Target, a bacterial VOC family protein: MLTISHIDHIVLTVRDIPVTLEFYARVLGMYAIQFNGKDGMKRVALTFGSQKINLHESGKEIKPSAENVIPGSVDLCLITEIELGQAMDYVRGCNVEIIDGPVERTGATGKLLSFYIRDPDLNLIEIANQI

Starting binder, a nanobody: QVQLVESGGGLVQPGGSLRLSCAASGSVATFLTIGWYRQAPGEQRESVASMTIAGNIRYADSVKGRFTISRDNAKNTVALQMNSLKPEDTAVYYCHAFPILRGELGDYWGQGTQVTVSS

The two are predicted to dock like this:
């Protein structure tokens, strides 16, 4: 029997790594890091809490990869402890459009209060409080 | 090209305080992250404190409550206030920056400044 405890990381395939790093660091407060892979190539990630998002540039994917690596095909839900109204005000101050919300949603452990934005590749990003 | 210059290191007694400063110069206007690492002889370099472009701050567990990172936007400097210093804080402290570069990614390091905590 196999048991999975949690997601450690995901890979986001993007059109422009510096643009994505800037957006996620500025708008979502994530930590951009650079590290060397086992093949000696430089790689980048965004860290937040105890998790990370690895970034691959579209057309230069590190193999093995997902079968259909298409920028803009990702839909993520991110939890914040910042009160949602304050989070929405901050995001608006970053000149990022809120495309929906606040709305209630069903999360993994209970109800969420959420709003939605698009990242530079038009991935859908849900930002939520647990309620 | 980016240059990082640290200052403020020195010898201090246990329980004492030091303030490190890092001045950034060159063609870089914005940093994704900026902060401080340290390395004791024979050890790997470790992150001490970092700040994102959004102002989020991360500390190593060993320094939480004792060290404070801050930024002076007008002077393009970042500082590390180190209080309640312990002998195990003895290390070379490095300023590190991960700037926004056009089409390229880079890490920039200062030359380091020695901090010695000893009776």
């Amino acid at each position: 029997m196999l048991t999975i405890s949690h997601i450690d990381h995901i890979v986001l395939t993007v059109r422009d790594i510096p643009v994505t790093l800037e957006f996620y660091a500025r708008v979502l407060g994530m930590y951009a890091i650079q590290f060397n892979g086992k093949d000696g190539m430089k790689r980048v990630a965004l860290t937040f809490g105890s998790q990370k998002i690895n970034l691959h540039e579209s057309g230069k994917e590190i193999k093995p990869s997902a079968e259909n690596v298409i920028p803009g095909s990702v839909d993520l839900c991110l939890i914040t402890e910042i009160e949602l109204g304050q989070a929405m005000d901050y995001v608006r101050g970053c000149n990022v459009e809120i495309i929906d919300g606040p709305v209630e949603r069903t999360g993994a452990t209970g109800k969420l209060l959420s709003f939605y934005i698009r990242d530079p590749d038009l991935n859908l990003i849900e930002i939520a409080n647990q309620i | 090209q980016v240059q990082l210059v640290e200052s403020g290191g020195g010898l201090v007694q246990p329980g004492g305080s030091l303030r490190l400063s890092c001045a950034a110069s060159g063609s870089v206007a914005t940093f994704l992250t900026i902060g401080w690492y340290r390395q004791a002889p024979g050890e790997q370099r470790e992150s001490v404190a970092s700040m994102t472009i959004a102002g989020n701050i991360r500390y190593a567990d060993s320094v939480k409550g004792r060290f404070t990172i801050s930024r002076d936007n007008a002077k393009n400097t970042v500082a590390l206030q180190m209080n309640s210093l312990k002998p195990e804080d003895t290390a070379v402290y490095y300023c590190h920056a991960f700037p926004i570069l056009r089409g390229e990614l880079g890490d920039y390091w200062g030359q380091g400044t020695q901090v010695t905590v000893s009776s």

The site spanned a target helix carrying Leu21, Glu22, Ala25 and Arg26, a loop at Gly29 and Met30, and strands carrying Tyr31 to Gln34, Val44 and Thr47. All three binder CDR loops reached it. Numbering is sequential along each chain.

Every structure and binding effect here was computed, not measured. Each mutant carried swaps in the binder and was compared with the parent, the best design up to that point.

## Mutant 1

Glycine went in place of Phe98, which lay against target Ala32, Ile33 and Gln34, and tyrosine in place of Asp107, which grazed Gln34. The pair was predicted to weaken binding. No reliable pose emerged, but glycine probably left the strand uncovered.

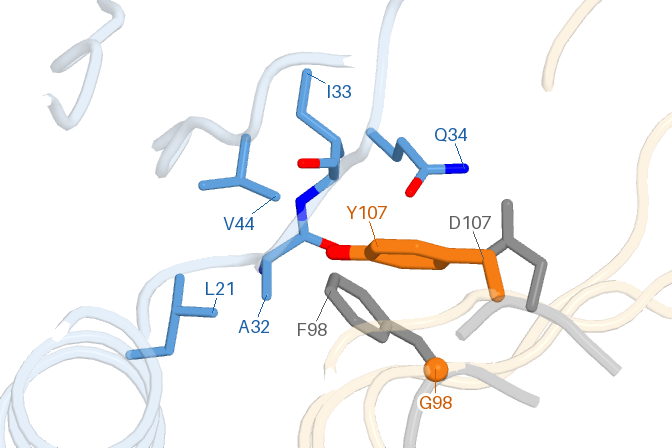
Tyrosine in place of Asp107 and glycine in place of Phe98 near target Ala32 to Gln34, with old side chains gray, new ones orange and target residues blue. Each close-up shows one of several predicted models, with close polar atoms joined by dashes; the text follows the consensus of the predictions, so the two can differ.

## Mutant 2

Glycine in place of Phe98 returned, with leucine in place of Asp107 and valine in place of Leu105, which touched target Val44. This was a poorer predicted binder. Its pose was uncertain, though lost nonpolar bulk was a plausible cause.

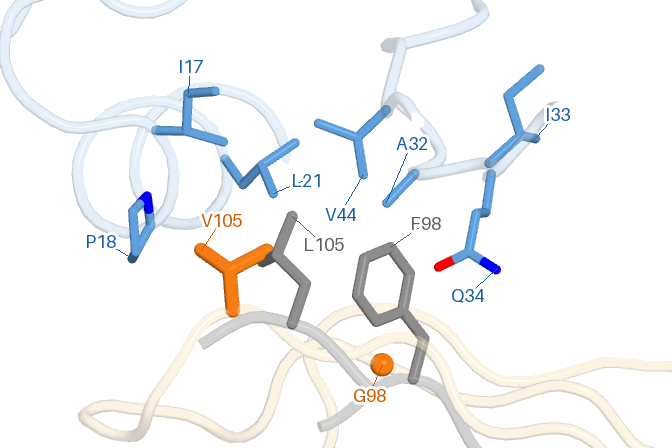
Valine in place of Leu105 and glycine in place of Phe98, near target Leu21 and Val44.

## Mutant 3

Alanine went in place of Ser50, which grazed target Tyr31, phenylalanine in place of Ile53, which met target Ala25 and Arg26, and tyrosine in place of Phe98. Together they were computed to be very unfavorable. The larger side chains may have fitted badly, but no dependable pose showed this.

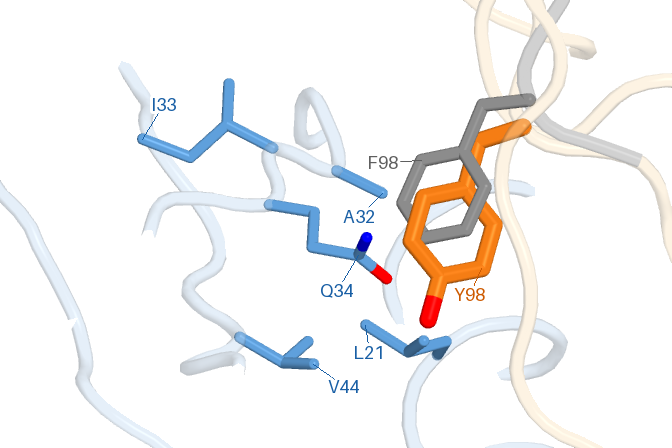
Tyrosine in place of Phe98, near target Ala32 to Gln34.

## Mutant 4

Histidine in place of Ile53, on the target helix, came with serine in place of Asp107, near target Gln34. These swaps were predicted to impair binding severely. Contacts were unresolved, but a polar ring may have replaced isoleucine's packing poorly.

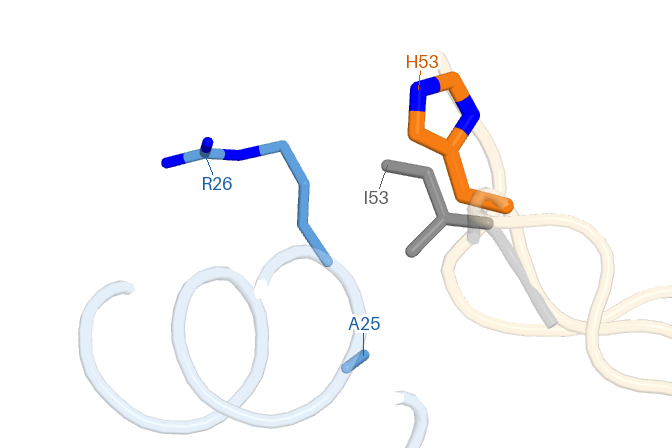
Histidine in place of Ile53, overlaid on the parent's pose beside target Ala25 and Arg26.

## Mutant 5

The only swap was aspartate in place of Thr52, which rested against target Tyr31. It was predicted to weaken binding greatly. The binder could not be placed reliably; one possible cost was a negative charge near the target loop's backbone carbonyls.

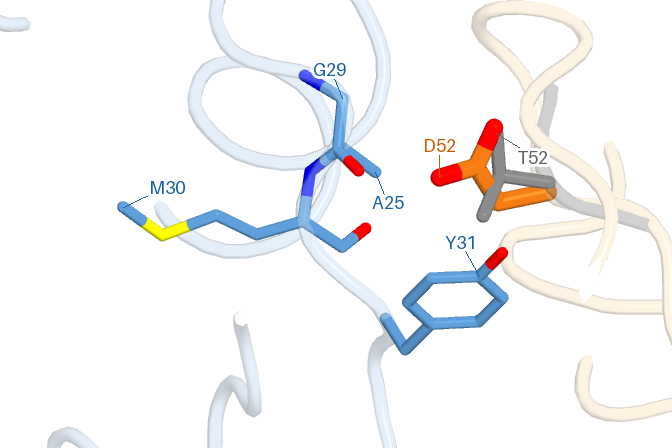
Aspartate in place of Thr52, overlaid on the parent's pose beside target Gly29 to Tyr31.

## Mutant 6

Asparagine went in place of Ala54, which touched target Arg26, and alanine in place of Ile100, which touched target Glu22. The result was a poorer predicted binder. Either swap could have disturbed packing on the helix, and the pose was too uncertain to say which.

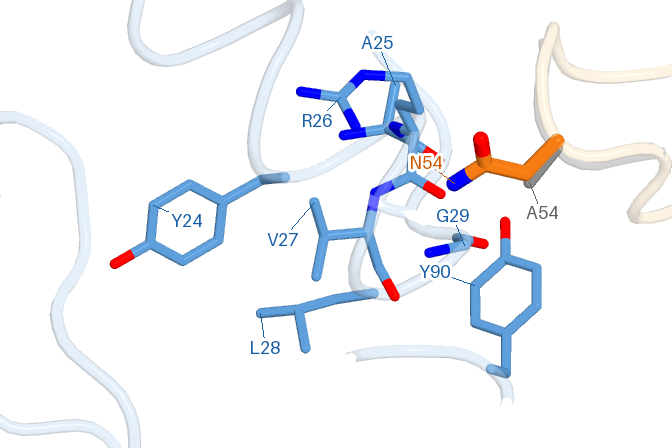
Asparagine in place of Ala54, overlaid on the parent's pose near target Arg26 and Tyr90.

## Mutant 7

Isoleucine went in place of Arg58, which hydrogen-bonded to target Tyr31 and Thr47. With it came valine in place of Phe98 and proline in place of Leu101, which brushed target Pro18. The combination was computed to be strongly unfavorable. No trustworthy pose separated the three effects.

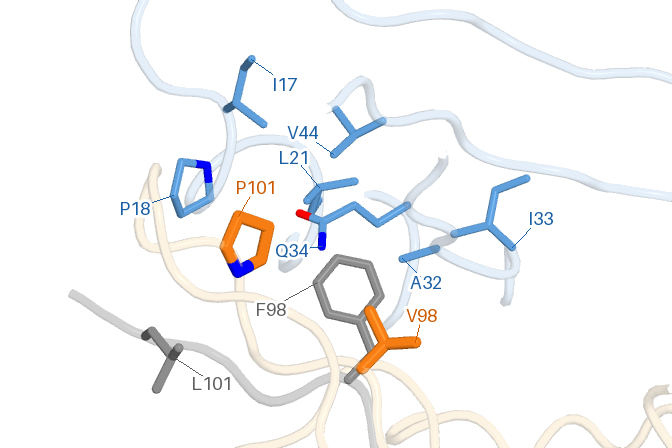
Valine in place of Phe98 and proline in place of Leu101, overlaid on the parent's pose near target Pro18 and Ile33.

## Mutant 8

Serine in place of Arg58, tyrosine in place of Phe98 and isoleucine in place of Leu105 all changed residues touching the target strands. They were predicted to impair binding greatly. The pose was unclear, though serine was probably too short to reach target Thr47.

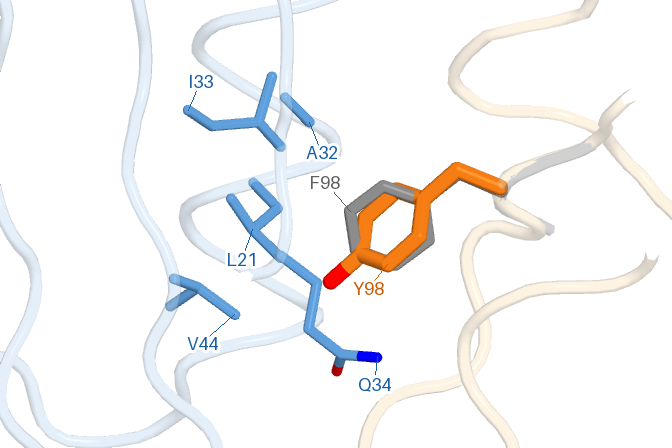
Tyrosine in place of Phe98, overlaid on the parent's pose near target Ala32 to Gln34.

## Mutant 9

The only swap was asparagine in place of Thr52, beside target Tyr31. It was predicted to strengthen binding greatly, and this mutant became the parent.

Asn52 stayed against Tyr31 and added hydrogen bonds to the target backbone at Gly29 and Met30. Binder Thr33 gained one to the backbone of target Ala32, while binder Arg58 lost its backbone bond to Tyr31. Asparagine resembles aspartate in size but is neutral and can donate hydrogen bonds, which likely explained their opposite outcomes.

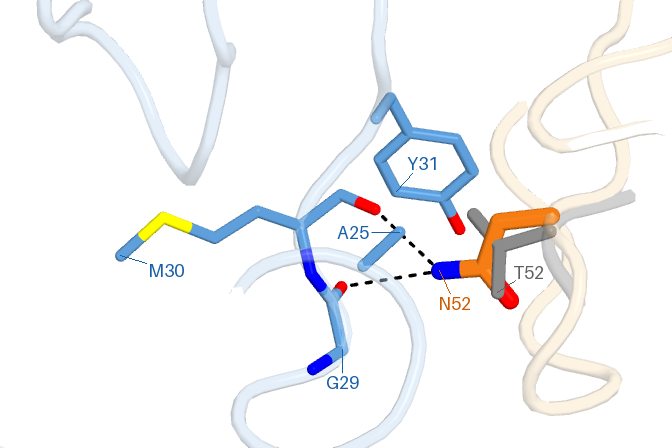
Asparagine in place of Thr52, beside target Gly29, Met30 and Tyr31.

## Mutant 10

Glutamine went in place of Thr33, bonded to target Ala32, and glycine in place of Asn56, which skimmed target Gly29 and Tyr31. Predicted binding hardly changed, and the parent stayed. Gln33 kept the bond and pressed against Tyr31 and Ala32, but binder Leu32 lost contact with Ala32, perhaps cancelling any gain.

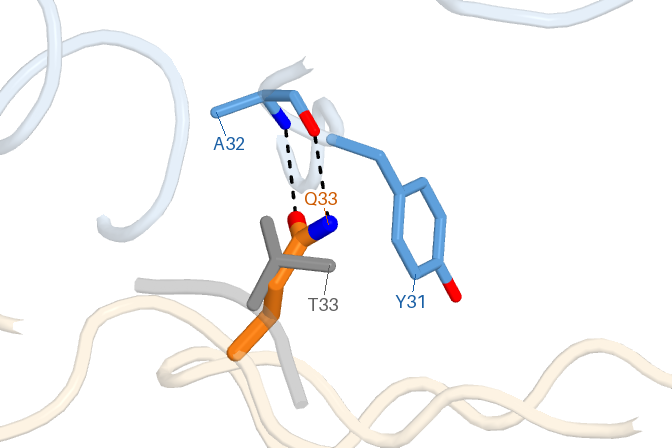
Glutamine in place of Thr33, beside target Tyr31 and Ala32.

## Mutant 11

Glutamate went in place of Ser50, at the edge of target Tyr31, and asparagine in place of Asp107, by then hydrogen-bonded to target Gln34. The pair was predicted to improve binding, and both were carried forward. Glu50 still only grazed Tyr31, and Asn107 touched Gln34 without the bond, so the contacts did not explain the gain.

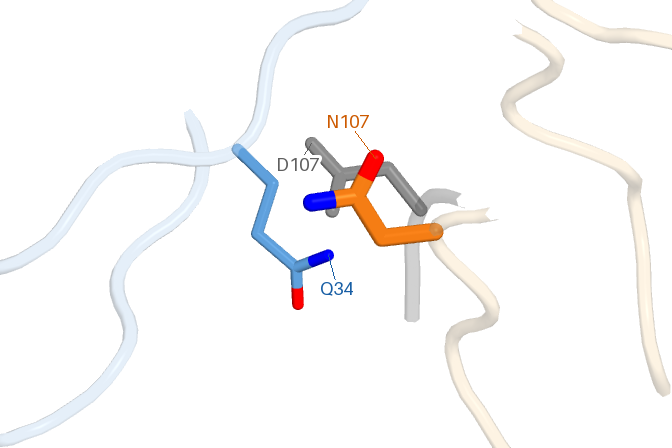
Asparagine in place of Asp107, beside target Gln34.

## Mutant 12

Serine went in place of Thr33, the partner of target Ala32. Along the target helix, tryptophan went in place of Ile53 and arginine in place of Ile100. The set was computed to be unfavorable.

Ser33 kept the backbone bond, and Arg100 formed a salt bridge with target Glu22. However, Trp53 traded target Ala25 for Glu22, and binder Ile57 lost its backbone bond to target Tyr31. The bulky ring may have shifted CDR2.

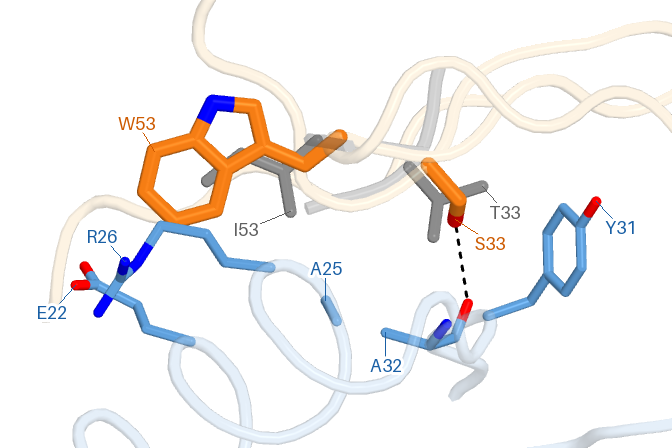
Tryptophan in place of Ile53 and serine in place of Thr33, near target Glu22, Arg26 and Ala32.

## Mutant 13

Tyrosine in place of Asn52, which bonded to the target loop, accompanied tryptophan in place of Ile53 and leucine in place of Phe98. This was a much poorer predicted binder. No pose was convincing, but losing the amide and crowding two large rings together were plausible causes.

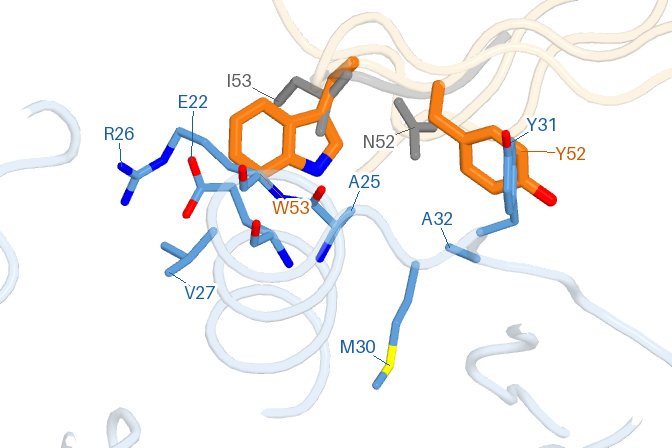
Tryptophan in place of Ile53 and tyrosine in place of Asn52, overlaid on the parent's pose near target Arg26 and Tyr31.

## Mutant 14

Leucine went in place of Arg58, which contacted target Tyr31 and Thr47, and threonine in place of Gly106, which brushed target Gln34. They were predicted to weaken binding. Leu58 still lay against Tyr31 but could not bond to Thr47, and binder Thr33 lost its bond to target Ala32. Either loss may have mattered.

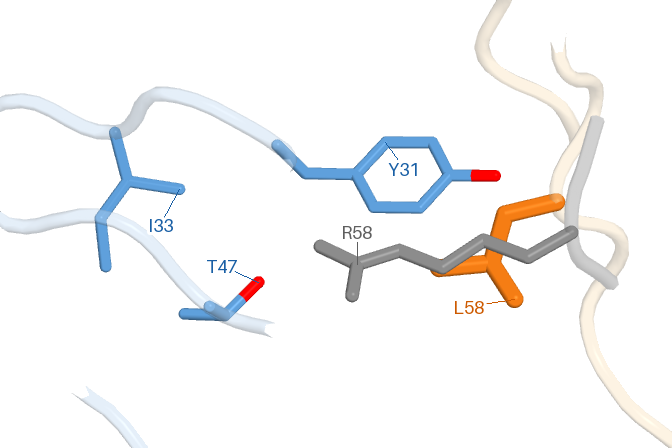
Leucine in place of Arg58, near target Tyr31, Ile33 and Thr47.

## Mutant 15

Glutamine in place of Ile53, tyrosine in place of Ile100 and glutamine in place of Leu105 all changed residues touching the target helix. The swaps were predicted to impair binding. Gln53 and Tyr100 kept the old partners, but Gln105 lost target Leu21 and binder Ala54 lost target Arg26. More polar side chains probably suited this surface less.

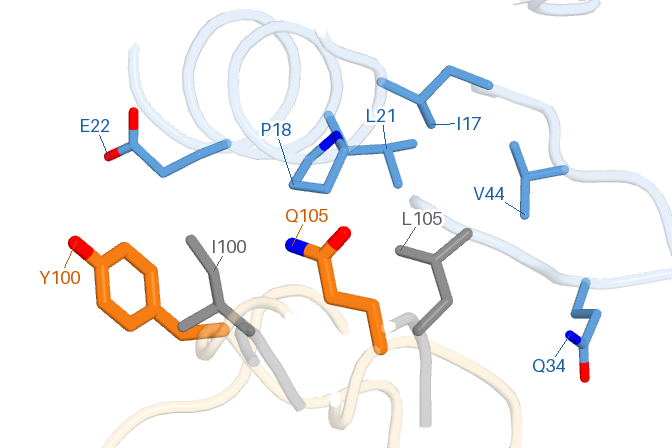
Glutamine in place of Leu105 and tyrosine in place of Ile100, near target Pro18, Leu21 and Glu22.

## Mutant 16

Serine went in place of Glu50, near target Tyr31, valine in place of Phe98, on the target strand, and phenylalanine in place of Leu101, which had no lasting contact. The result was computed to be highly unfavorable. Val98 made no stable contact, and binder Ala54, Ile100 and Leu105 lost contacts on the helix. Valine was probably too short to seat CDR3.

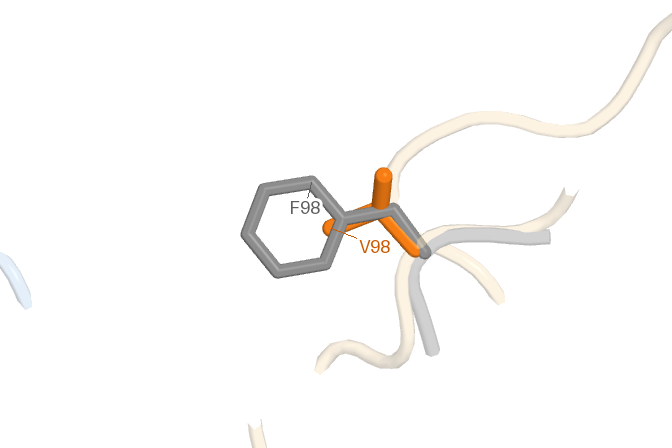
Valine in place of Phe98, with the parent overlaid on the mutant's pose and no target residue close enough to draw.

## Mutant 17

Valine went in place of binder Ile34, which had no lasting contact, threonine in place of Ile57, whose backbone bonded to target Tyr31, and leucine in place of Phe98, on the target strand. This was a better predicted binder, and all three swaps were kept.

Val34 stayed off the target, Thr57 retained the bond, and Leu98 covered target Ala32 and Ile33 but not Gln34. Leucine apparently had enough reach, although the contacts did not explain the gain or single out a swap.

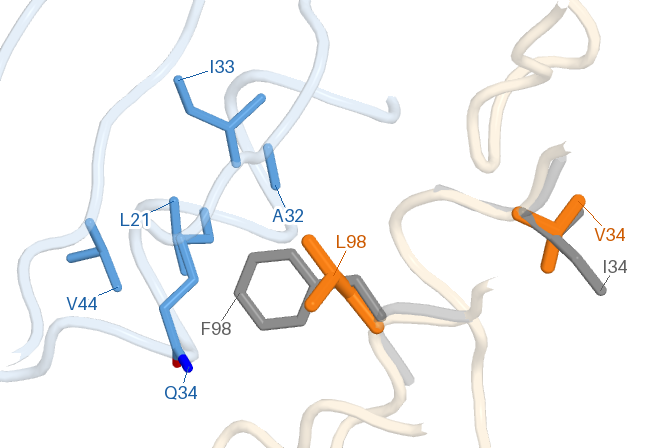
Leucine in place of Phe98 and valine in place of Ile34, with target Leu21, Ala32 and Ile33.

## The resulting design

Mutant 17 was the best overall, and a far better predicted binder than the start: QVQLVESGGGLVQPGGSLRLSCAASGSVATFLTVGWYRQAPGEQRESVAEMNIAGNTRYADSVKGRFTISRDNAKNTVALQMNSLKPEDTAVYYCHALPILRGELGNYWGQGTQVTVSS

It carried Val34, Glu50, Asn52, Thr57, Leu98 and Asn107.

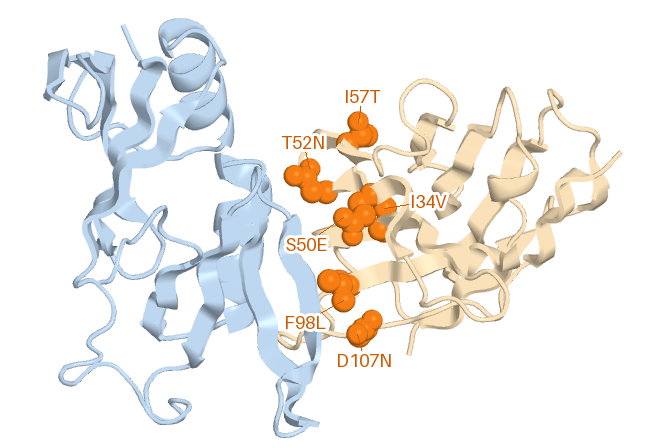
The final complex, with the target pale blue, the binder pale orange and side chains differing from the start as orange spheres.

The predictions most clearly favored asparagine at binder position 52, a small neutral amide bonding to the target loop's backbone. They also favored retaining binder Thr33's bond to target Ala32, the backbone bond from position 57 to target Tyr31, and Arg58's long reach to target Thr47.

Around these bonds they favored nonpolar packing: binder Leu32, Ile53, Ala54, Ile100 and Leu105 along the helix, and leucine or phenylalanine at 98 against the strand. They argued against aspartate at 52. Less certainly, because these swaps came in combinations, they disfavored rings at 52 or 53, shorter side chains at 58, polar replacements along the helix, and glycine, valine or tyrosine at 98.